Student: The target is a Roadblock/LC7 domain-containing protein from Euryarchaeota: MPEIYSNVLSELRSVDGVKMTALGSRDGFLISDYETSDSEMLTLMGASMIRAAETAAKGFDRPSLNRVIVDFSGGKLIAASAGPKAVVSLMTNQEASLDTIISKLDLIVDKIKEII

The starting antibody Fv is: VH: DVQLQESGPSLVKPSQTLSLTCSVTGDSIILSFGSWIRKFPGNRLEYMGYVNVDGNTLYNPSLKSRISITRDTSKNQYYLDLNSVTTEDTATYYCANRVRAYWGQGTLVTVSA VL: DIVLTQSPATLSVTPGNSVSLSCRASQSISIFLHWYQQKSHESPRLLIKYAAMSASGIPSRFSGSGSGTDFTLSINSVETEDFGMYFCQQRYSQVKTFGGGTKLEIK

Predicted starting complex, target first:
């Protein structure tokens, strides 16, 4: 059972254009992998993005949030809730196929929900 | 309402292994890193290392050959083993959870002949 | 190892006054600096995470600022319950290191 979360995240990281992945709590704490400045930053940003987007969804009476995508120079930051306790976050380069990444992200989120 | 409590011997002889248990109540450890920190006489804090949710560890290099951190999610516990202790290992030992947002009360371990 | 230097080592203050505690890193650590409070006979309590973000349940009189190498914990209108030790911790490197602490005591 060791490395279950790392193995699932590696599937997402293997998608062309994905540069970093992290699994974190909704409070912005890293759940998987090693605590590095990159993984902590991505986890912090993902949790912050999800929190802000959930506030927006609640304000418009939406039942749930699918994901948050931030487009910036050089790439994208993407975050999605993986159940009530976790957030999957990733960073992409500019060339990444968003459709491909979203499809894989949805599969990875489903796998994480089954584990937690 | 999360609580962490360290337990184990308060006195250990030099060259022995110091073994401590961290019992966690009020939340599951399955999605949290568990870490150990010690506070020496004179208020110096030393980060000892952690075990992550996959069971992988990172140790302070100063302790790497002597330290082992493990967990048991079915018992909701973290463990610390520190081998070959000397009097310089006398300290208050803390366990911590969720990136050190929750610390235990600490347990004083004295290494003395 | 990243060295954190806290100053002053001891800070005497009359309740009601405001204070600032300094933490300086030997190299840039971006925003990866936490502040902890430890009162006598208690466990450490996380006050500020990532330089400036208040931890859950922390009174608003505590605030943090800084990035890179220079960081400040500010306590606005110190209360008697605030006396104790304050530690900074860097989380930039894999081995998380602590500063030597600042003792906040009643004047």
């Amino acid at each position: 059972m060791p490395e279950i979360y790392s193995n699932v995240l590696s599937e997402l990281r293997s998608v062309d254009g994905v540069k970093m992945t992290a699994l974190g709590s909704r409070d912005g704490f890293l759940i998987s992998d090693y605590e590095t400045s990159d993984s902590e930053m991505l986890t912090l940003m993902g949790a912050s993005m999800i929190r802000a987007a959930e506030t927006a969804a609640k304000g418009f009476d939406r039942p749930s949030l699918n994901r948050v995508i931030v487009d910036f120079s050089g790439g994208k930051l993407i975050a999605a809730s993986a159940g009530p306790k976790a957030v999957v976050s990733l960073m992409t380069n500019q060339e990444a196929s968003l459709d491909t990444i979203i499809s894989k992200l949805d599969l990875i989120v489903d796998k994480i929900k089954e584990i937690i | 309402d999360v609580q962490l409590q360290e337990s184990g011997p308060s006195l250990v002889k030099p060259s022995q292994t110091l073994s401590l248990t961290c019992s966690v109540t009020g939340d599951s450890i399955i999605l949290s890193f568990g870490s150990w920190i010690r506070k020496f006489p004179g208020n110096r804090l030393e980060y000892m290392g952690y075990v992550n949710v996959d069971g992988n560890t990172l140790y302070n290099p100063s302790l790497k050959s002597r330290i082992s951190i493990t967990r048991d999610t079915s018992k909701n516990q973290y463990y610390l083993d520190l081998n070959s202790v000397t009097t310089e290992d006398t300290a208050t030992y803390y366990c911590a959870n969720r990136v050190r947002a929750y610390w235990g009360q600490g347990t004083l371990v004295t290494v003395s002949a | 190892d990243i060295v954190l230097t806290q100053s002053p080592a001891t800070l005497s203050v009359t309740p009601g006054n405001s204070v600032s505690l300094s933490c300086r890193a030997s190299q840039s650590i971006s925003i990866f600096l936490h502040w902890y409070q430890q009162k006598s006979h208690e466990s450490p309590r996380l006050l500020i995470k990532y330089a400036a973000m208040s931890a859950s349940g922390i009174p608003s009189r505590f605030s943090g600022s800084g990035s890179g190498t220079d960081f400040t914990l500010s306590i606005n209108s110190v209360e008697t319950e605030d006396f104790g030790m304050y530690f900074c911790q860097q989380r930039y490197s894999q081995v998380k290191t602590f500063g030597g602490g600042t003792k906040l005591e009643i004047k």

How does it sit?

Tutor: All structures and binding changes here are computed predictions, not laboratory measurements. Numbering is sequential along each chain; binder residues carry HC (heavy chain) or LC (light chain), and unprefixed residues are the target's.

CDR-H2 meets the target's first helix, where HC D54 hydrogen-bonds to the backbone of I4, Y5 and S6. HC F33 and HC Y50 lie against the loop from L30 to E35. The light chain covers the helix from S37 to L44, with LC R91 forming salt bridges to E35 and E40.

Student: What do HC L31F, HC N52S and LC I29V do?

Tutor: The model makes this variant far less likely to bind. Originally, HC L31 touches Y5, K85 and I116, HC N52 bonds to D33's backbone, and LC I29 has no stable contact. No reliable pose emerges afterward, so the cause is unclear.

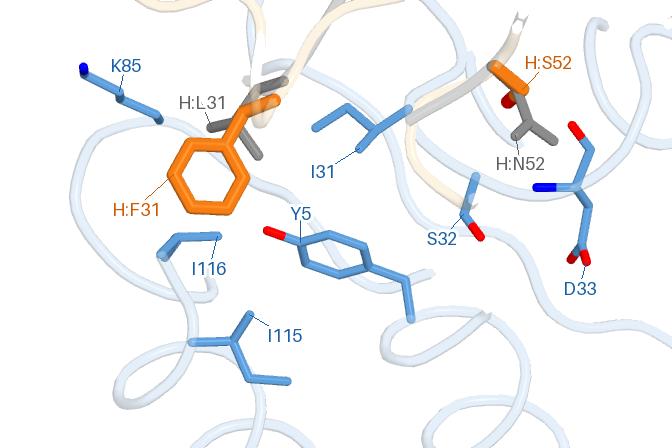
HC L31F and HC N52S overlaid on the earlier pose near Y5, D33 and K85, with old side chains gray, new ones orange and target residues blue. Each close-up shows one of several predicted models, with close polar atoms joined by dashes; the discussion ignores those that don't recur across predictions.

Student: And HC N56K with HC V99Q?

Tutor: They are predicted to be very helpful, and this becomes the working design. HC K56 keeps the Y34 contact and adds E3. In CDR-H3, HC Q99 retains F29 and reaches L30, making a backbone hydrogen bond that valine's side chain cannot. Either mutation could drive the gain.

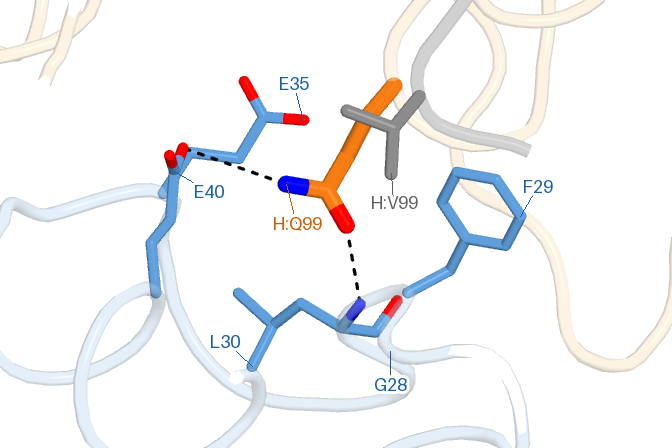
HC V99Q beside F29 and L30.

Student: What about HC Q99L with LC F32Y?

Tutor: The pair is predicted to be harmful. Leucine touches F29 and E40 but gives up the L30 backbone bond. In CDR-L1, tyrosine keeps S37 and M41 and adds a bond to S37's backbone, apparently without compensating.

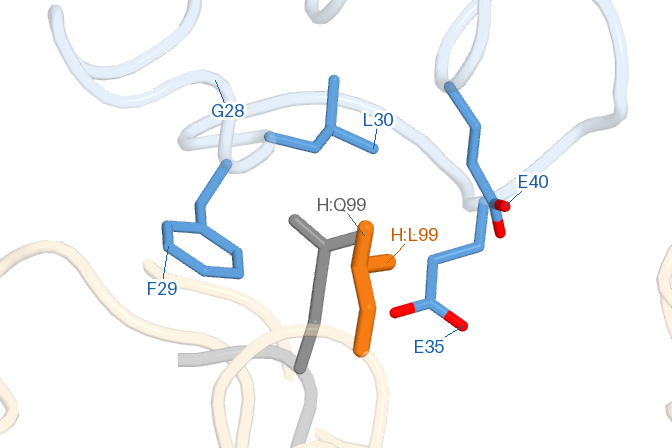
HC Q99L near F29, L30 and E40.

Student: How do HC F33L, HC Y50N and HC R98K fare?

Tutor: By the model, binding is much less likely. Leucine retains only E35 of phenylalanine's loop contacts, and asparagine loses tyrosine's Y34 packing and E35 backbone bond. In CDR-H3, lysine keeps F29 but drops arginine's salt bridge to D27. Any of these losses could matter.

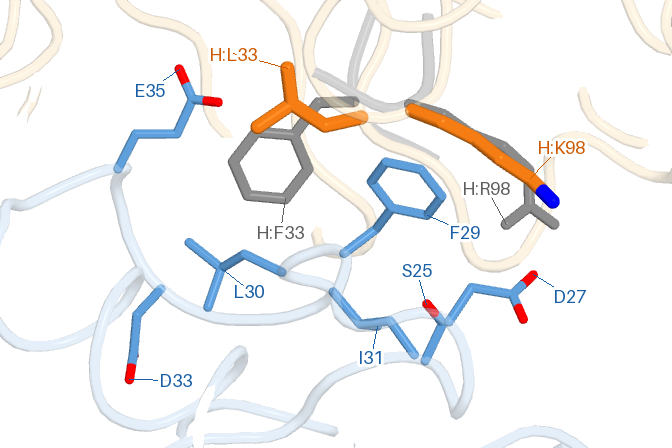
HC F33L and HC R98K near D27, F29 and E35.

Student: What happens with HC I30S and HC R100H?

Tutor: This variant is more likely to bind, by the model, and both mutations carry forward. HC position 30 only grazes Y5 either way. Histidine gives up CDR-H3's salt bridge to E35, while HC Q99 gains a hydrogen bond there, perhaps replacing it.

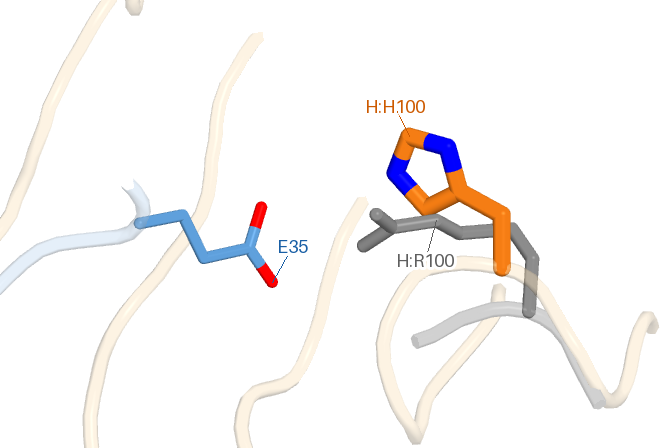
HC R100H with E35.

Student: And HC F33I, HC G55D and LC S30R?

Tutor: Together they are predicted to be helpful and join the working design. In CDR-H1, isoleucine narrows phenylalanine's broad loop contact to L30 and E35. HC position 55 still has no lasting contact, and LC R30 newly brushes D38. These contacts don't readily explain the gain.

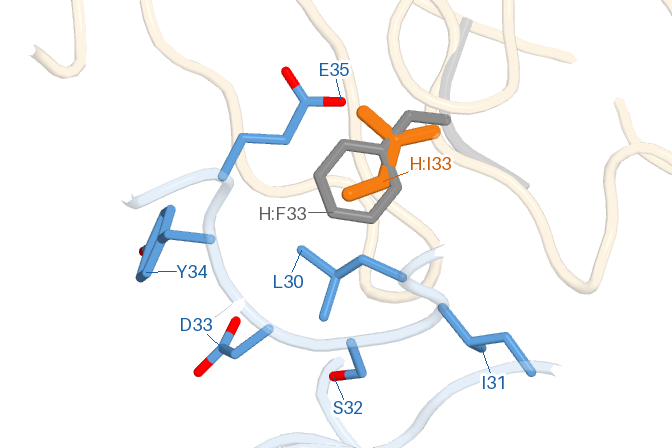
HC F33I beside the loop from L30 to E35.

Student: What about HC N52A and HC V53Y in CDR-H2?

Tutor: They are predicted to be very harmful. Alanine cannot make asparagine's hydrogen bonds to D33. Tyrosine keeps Y5, I31 and S32 and adds P2, but neighboring HC D54 loses its I4 and Y5 backbone bonds. Extra bulk or the missing anchor may shift the loop.

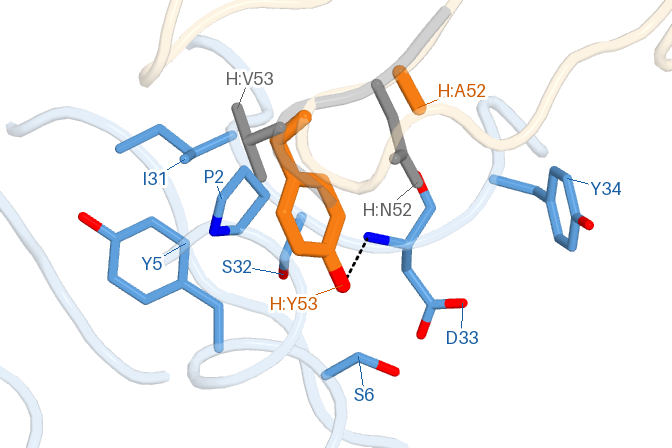
HC V53Y and HC N52A near P2, Y5 and D33.

Student: How about LC I31L with LC Q94M?

Tutor: These are predicted to be harmless but no improvement, so the working design stays. Leucine loses M41, while methionine in CDR-L3 keeps T36 and adds Y34, possibly an even trade.

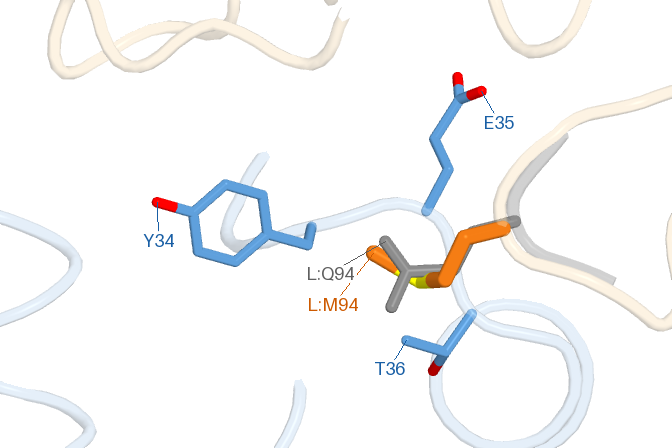
LC Q94M beside Y34 and T36.

Student: And HC Y50F with HC Q99Y?

Tutor: Binding becomes far less likely, by the model. Phenylalanine lacks the hydroxyl and loses both the E35 backbone bond and the packing on Y34 and E35. HC Y99 still touches L30 and E40, but without glutamine's bonds to L30 and E35. This target loop seems to need hydrogen-bonding partners.

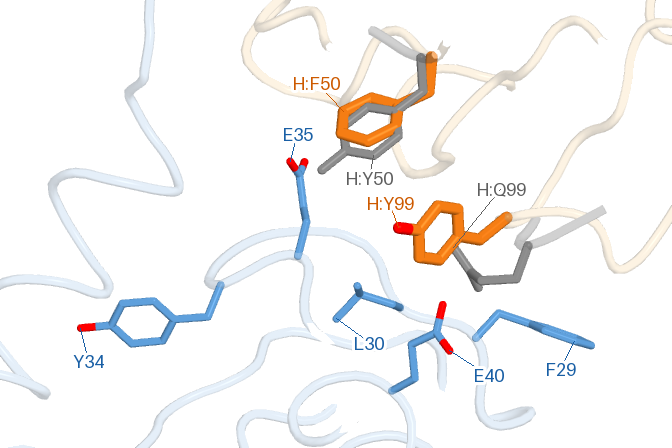
HC Q99Y and HC Y50F near L30, Y34 and E35.

Student: What do HC I33R and HC D54K do?

Tutor: The prediction is that they are very harmful. Arginine trades L30 packing for salt bridges to E35 and E40. Lysine pairs with D33, removing a like-charge encounter, but loses aspartate's backbone bonds to I4, Y5 and S6. Aspartate suits the exposed amides at a helix's start, which may outweigh charge pairing.

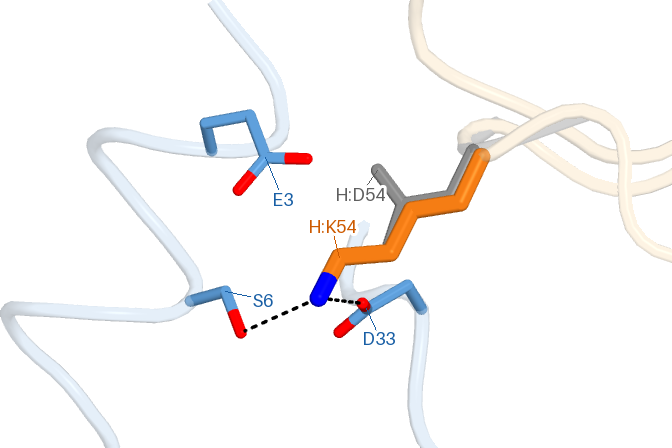
HC D54K near E3, S6 and D33, with the old binder overlaid on the new pose.

Student: What about HC Q99E with LC Y50K?

Tutor: This variant is less likely to bind, by the model. Glutamate keeps the L30 bond but loses the one to E35 and puts negative charge beside E40. In CDR-L2, lysine forms a salt bridge with E40 but loses tyrosine's L44 packing. Repulsion and lost packing may both contribute.

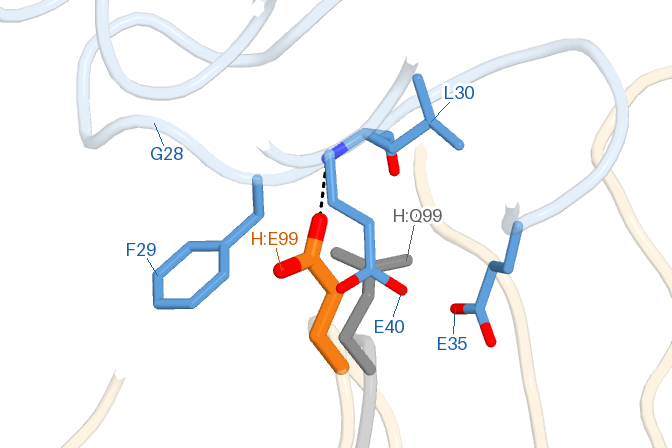
HC Q99E near L30, E35 and E40.

Student: And LC F32G with LC Y50G?

Tutor: They are predicted to be strongly harmful. The rings cover S37, E40, M41 and L44, whereas the glycines leave only a glancing touch on S37. Without side chains, they probably leave this helix poorly supported.

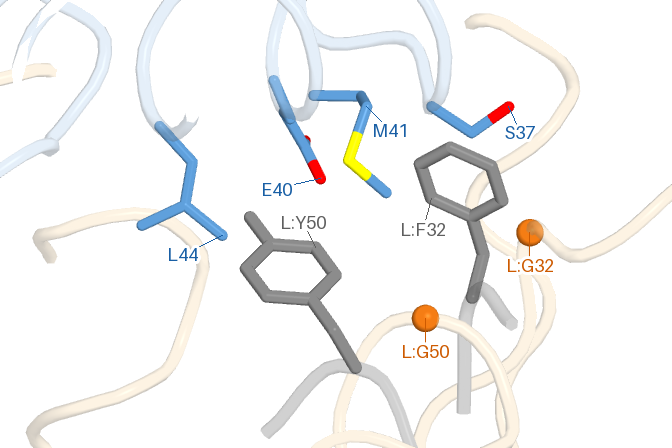
LC Y50G and LC F32G facing S37, E40, M41 and L44.

Student: How do HC Y50N, HC V53L and HC R98V fare?

Tutor: The model finds binding much less likely. Asparagine again loses Y34 and E35, leucine keeps Y5 and I31 but drops S32, and valine forfeits the D27 salt bridge and F29 contact. The lost polar anchors are plausible causes, though neither is isolated.

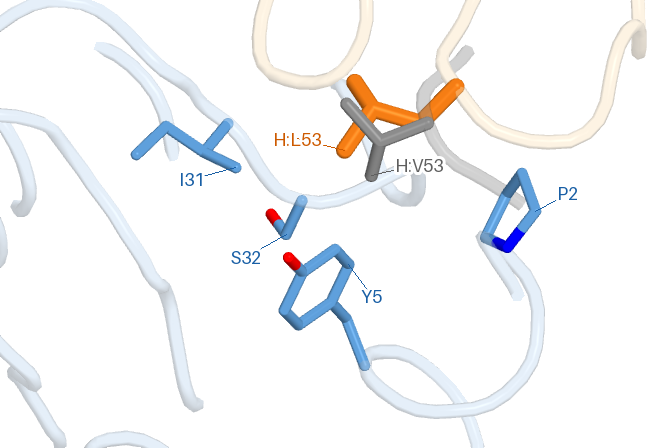
HC V53L near Y5, I31 and S32.

Student: What happens with HC L31N and LC F32Y?

Tutor: The combination is predicted to be harmful. In CDR-H1, asparagine keeps I116 but loses leucine's contacts with I31 and K85. Tyrosine preserves the S37 and M41 packing, which points toward the asparagine, although both variants carrying LC F32Y decline.

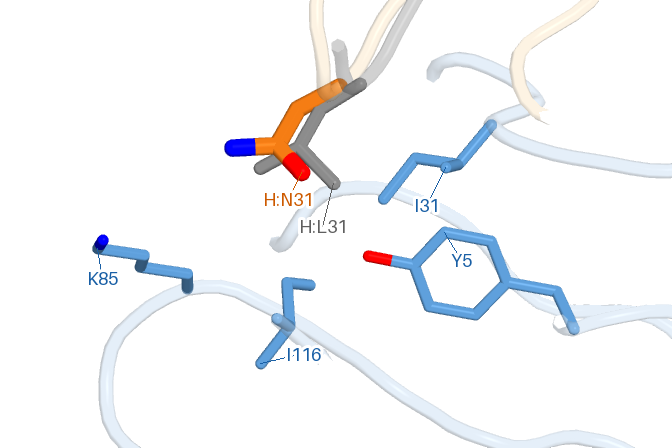
HC L31N near target I31, K85 and I116.

Student: And HC L31R with LC Y50F?

Tutor: By the model, binding is about equally likely, and neither is adopted. Arginine loses I31 but still touches K85 and I116, its long chain perhaps offsetting the like charge of K85. Phenylalanine loses the E40 hydrogen bond yet rests on E40, M41 and L44, suggesting the ring matters more than the hydroxyl.

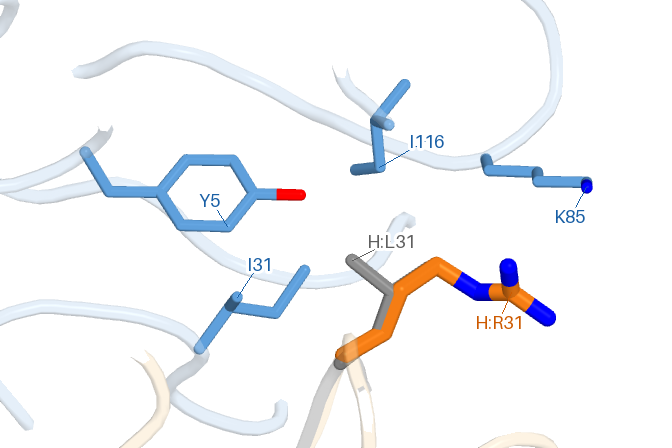
HC L31R near K85 and I116.

Student: What about HC K56Y with LC R91D?

Tutor: These are predicted to be harmful. The pose changes, with tyrosine touching R51 in place of lysine's E3, S6 and Y34. In CDR-L3, aspartate loses the E35 and E40 salt bridges and lands near the likewise negative D27. Both original positive charges probably suit this acidic surface.

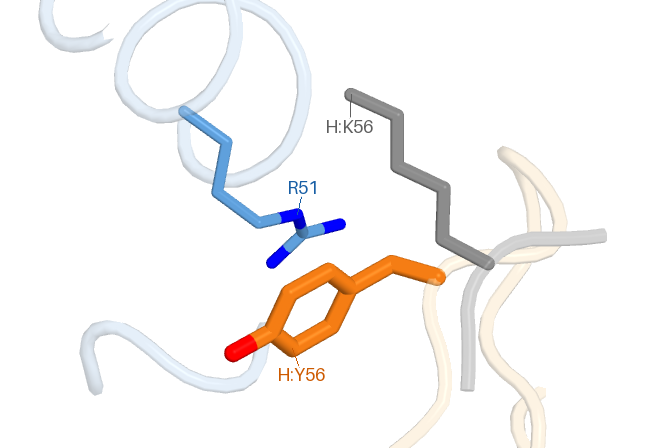
HC K56Y near R51, with the old binder overlaid on the new pose.

Student: Which design is best overall?

Tutor: The working design, carrying HC I30S, HC F33I, HC G55D, HC N56K, HC V99Q, HC R100H and LC S30R. By the model, it is far more likely to bind than the start, and its interface is confidently predicted.

Its sequence is: VH: DVQLQESGPSLVKPSQTLSLTCSVTGDSISLSIGSWIRKFPGNRLEYMGYVNVDDKTLYNPSLKSRISITRDTSKNQYYLDLNSVTTEDTATYYCANRQHAYWGQGTLVTVSA VL: DIVLTQSPATLSVTPGNSVSLSCRASQSIRIFLHWYQQKSHESPRLLIKYAAMSASGIPSRFSGSGSGTDFTLSINSVETEDFGMYFCQQRYSQVKTFGGGTKLEIK

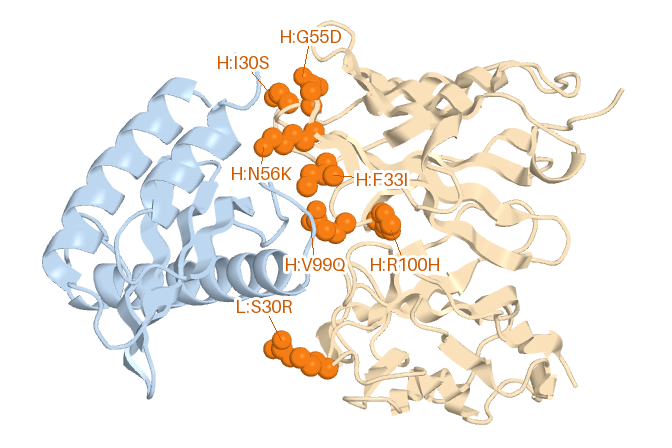
The final complex, with the target pale blue, the binder pale orange and side chains differing from the start as orange spheres.

Student: What does this target want from a binder?

Tutor: The predictions favor side chains that hydrogen-bond to its backbone: HC D54 at the first helix, and HC Y50, HC N52 and HC Q99 along the loop from L30 to E35. They favor positive charges at HC K56, HC R98 and LC R91, facing E3, D27 and the E35/E40 pair respectively. For packing, they favor aromatic rings at LC 32 and LC 50, compact hydrophobic residues at HC 33 and HC 53, and enough hydrocarbon at HC 31 to reach K85 and I116.

Because the mutations come in groups, these individual roles remain inferences. The predictions argue against stripping the rings, placing acids near E35 and E40, or trading backbone hydrogen bonds for bulk or extra salt bridges.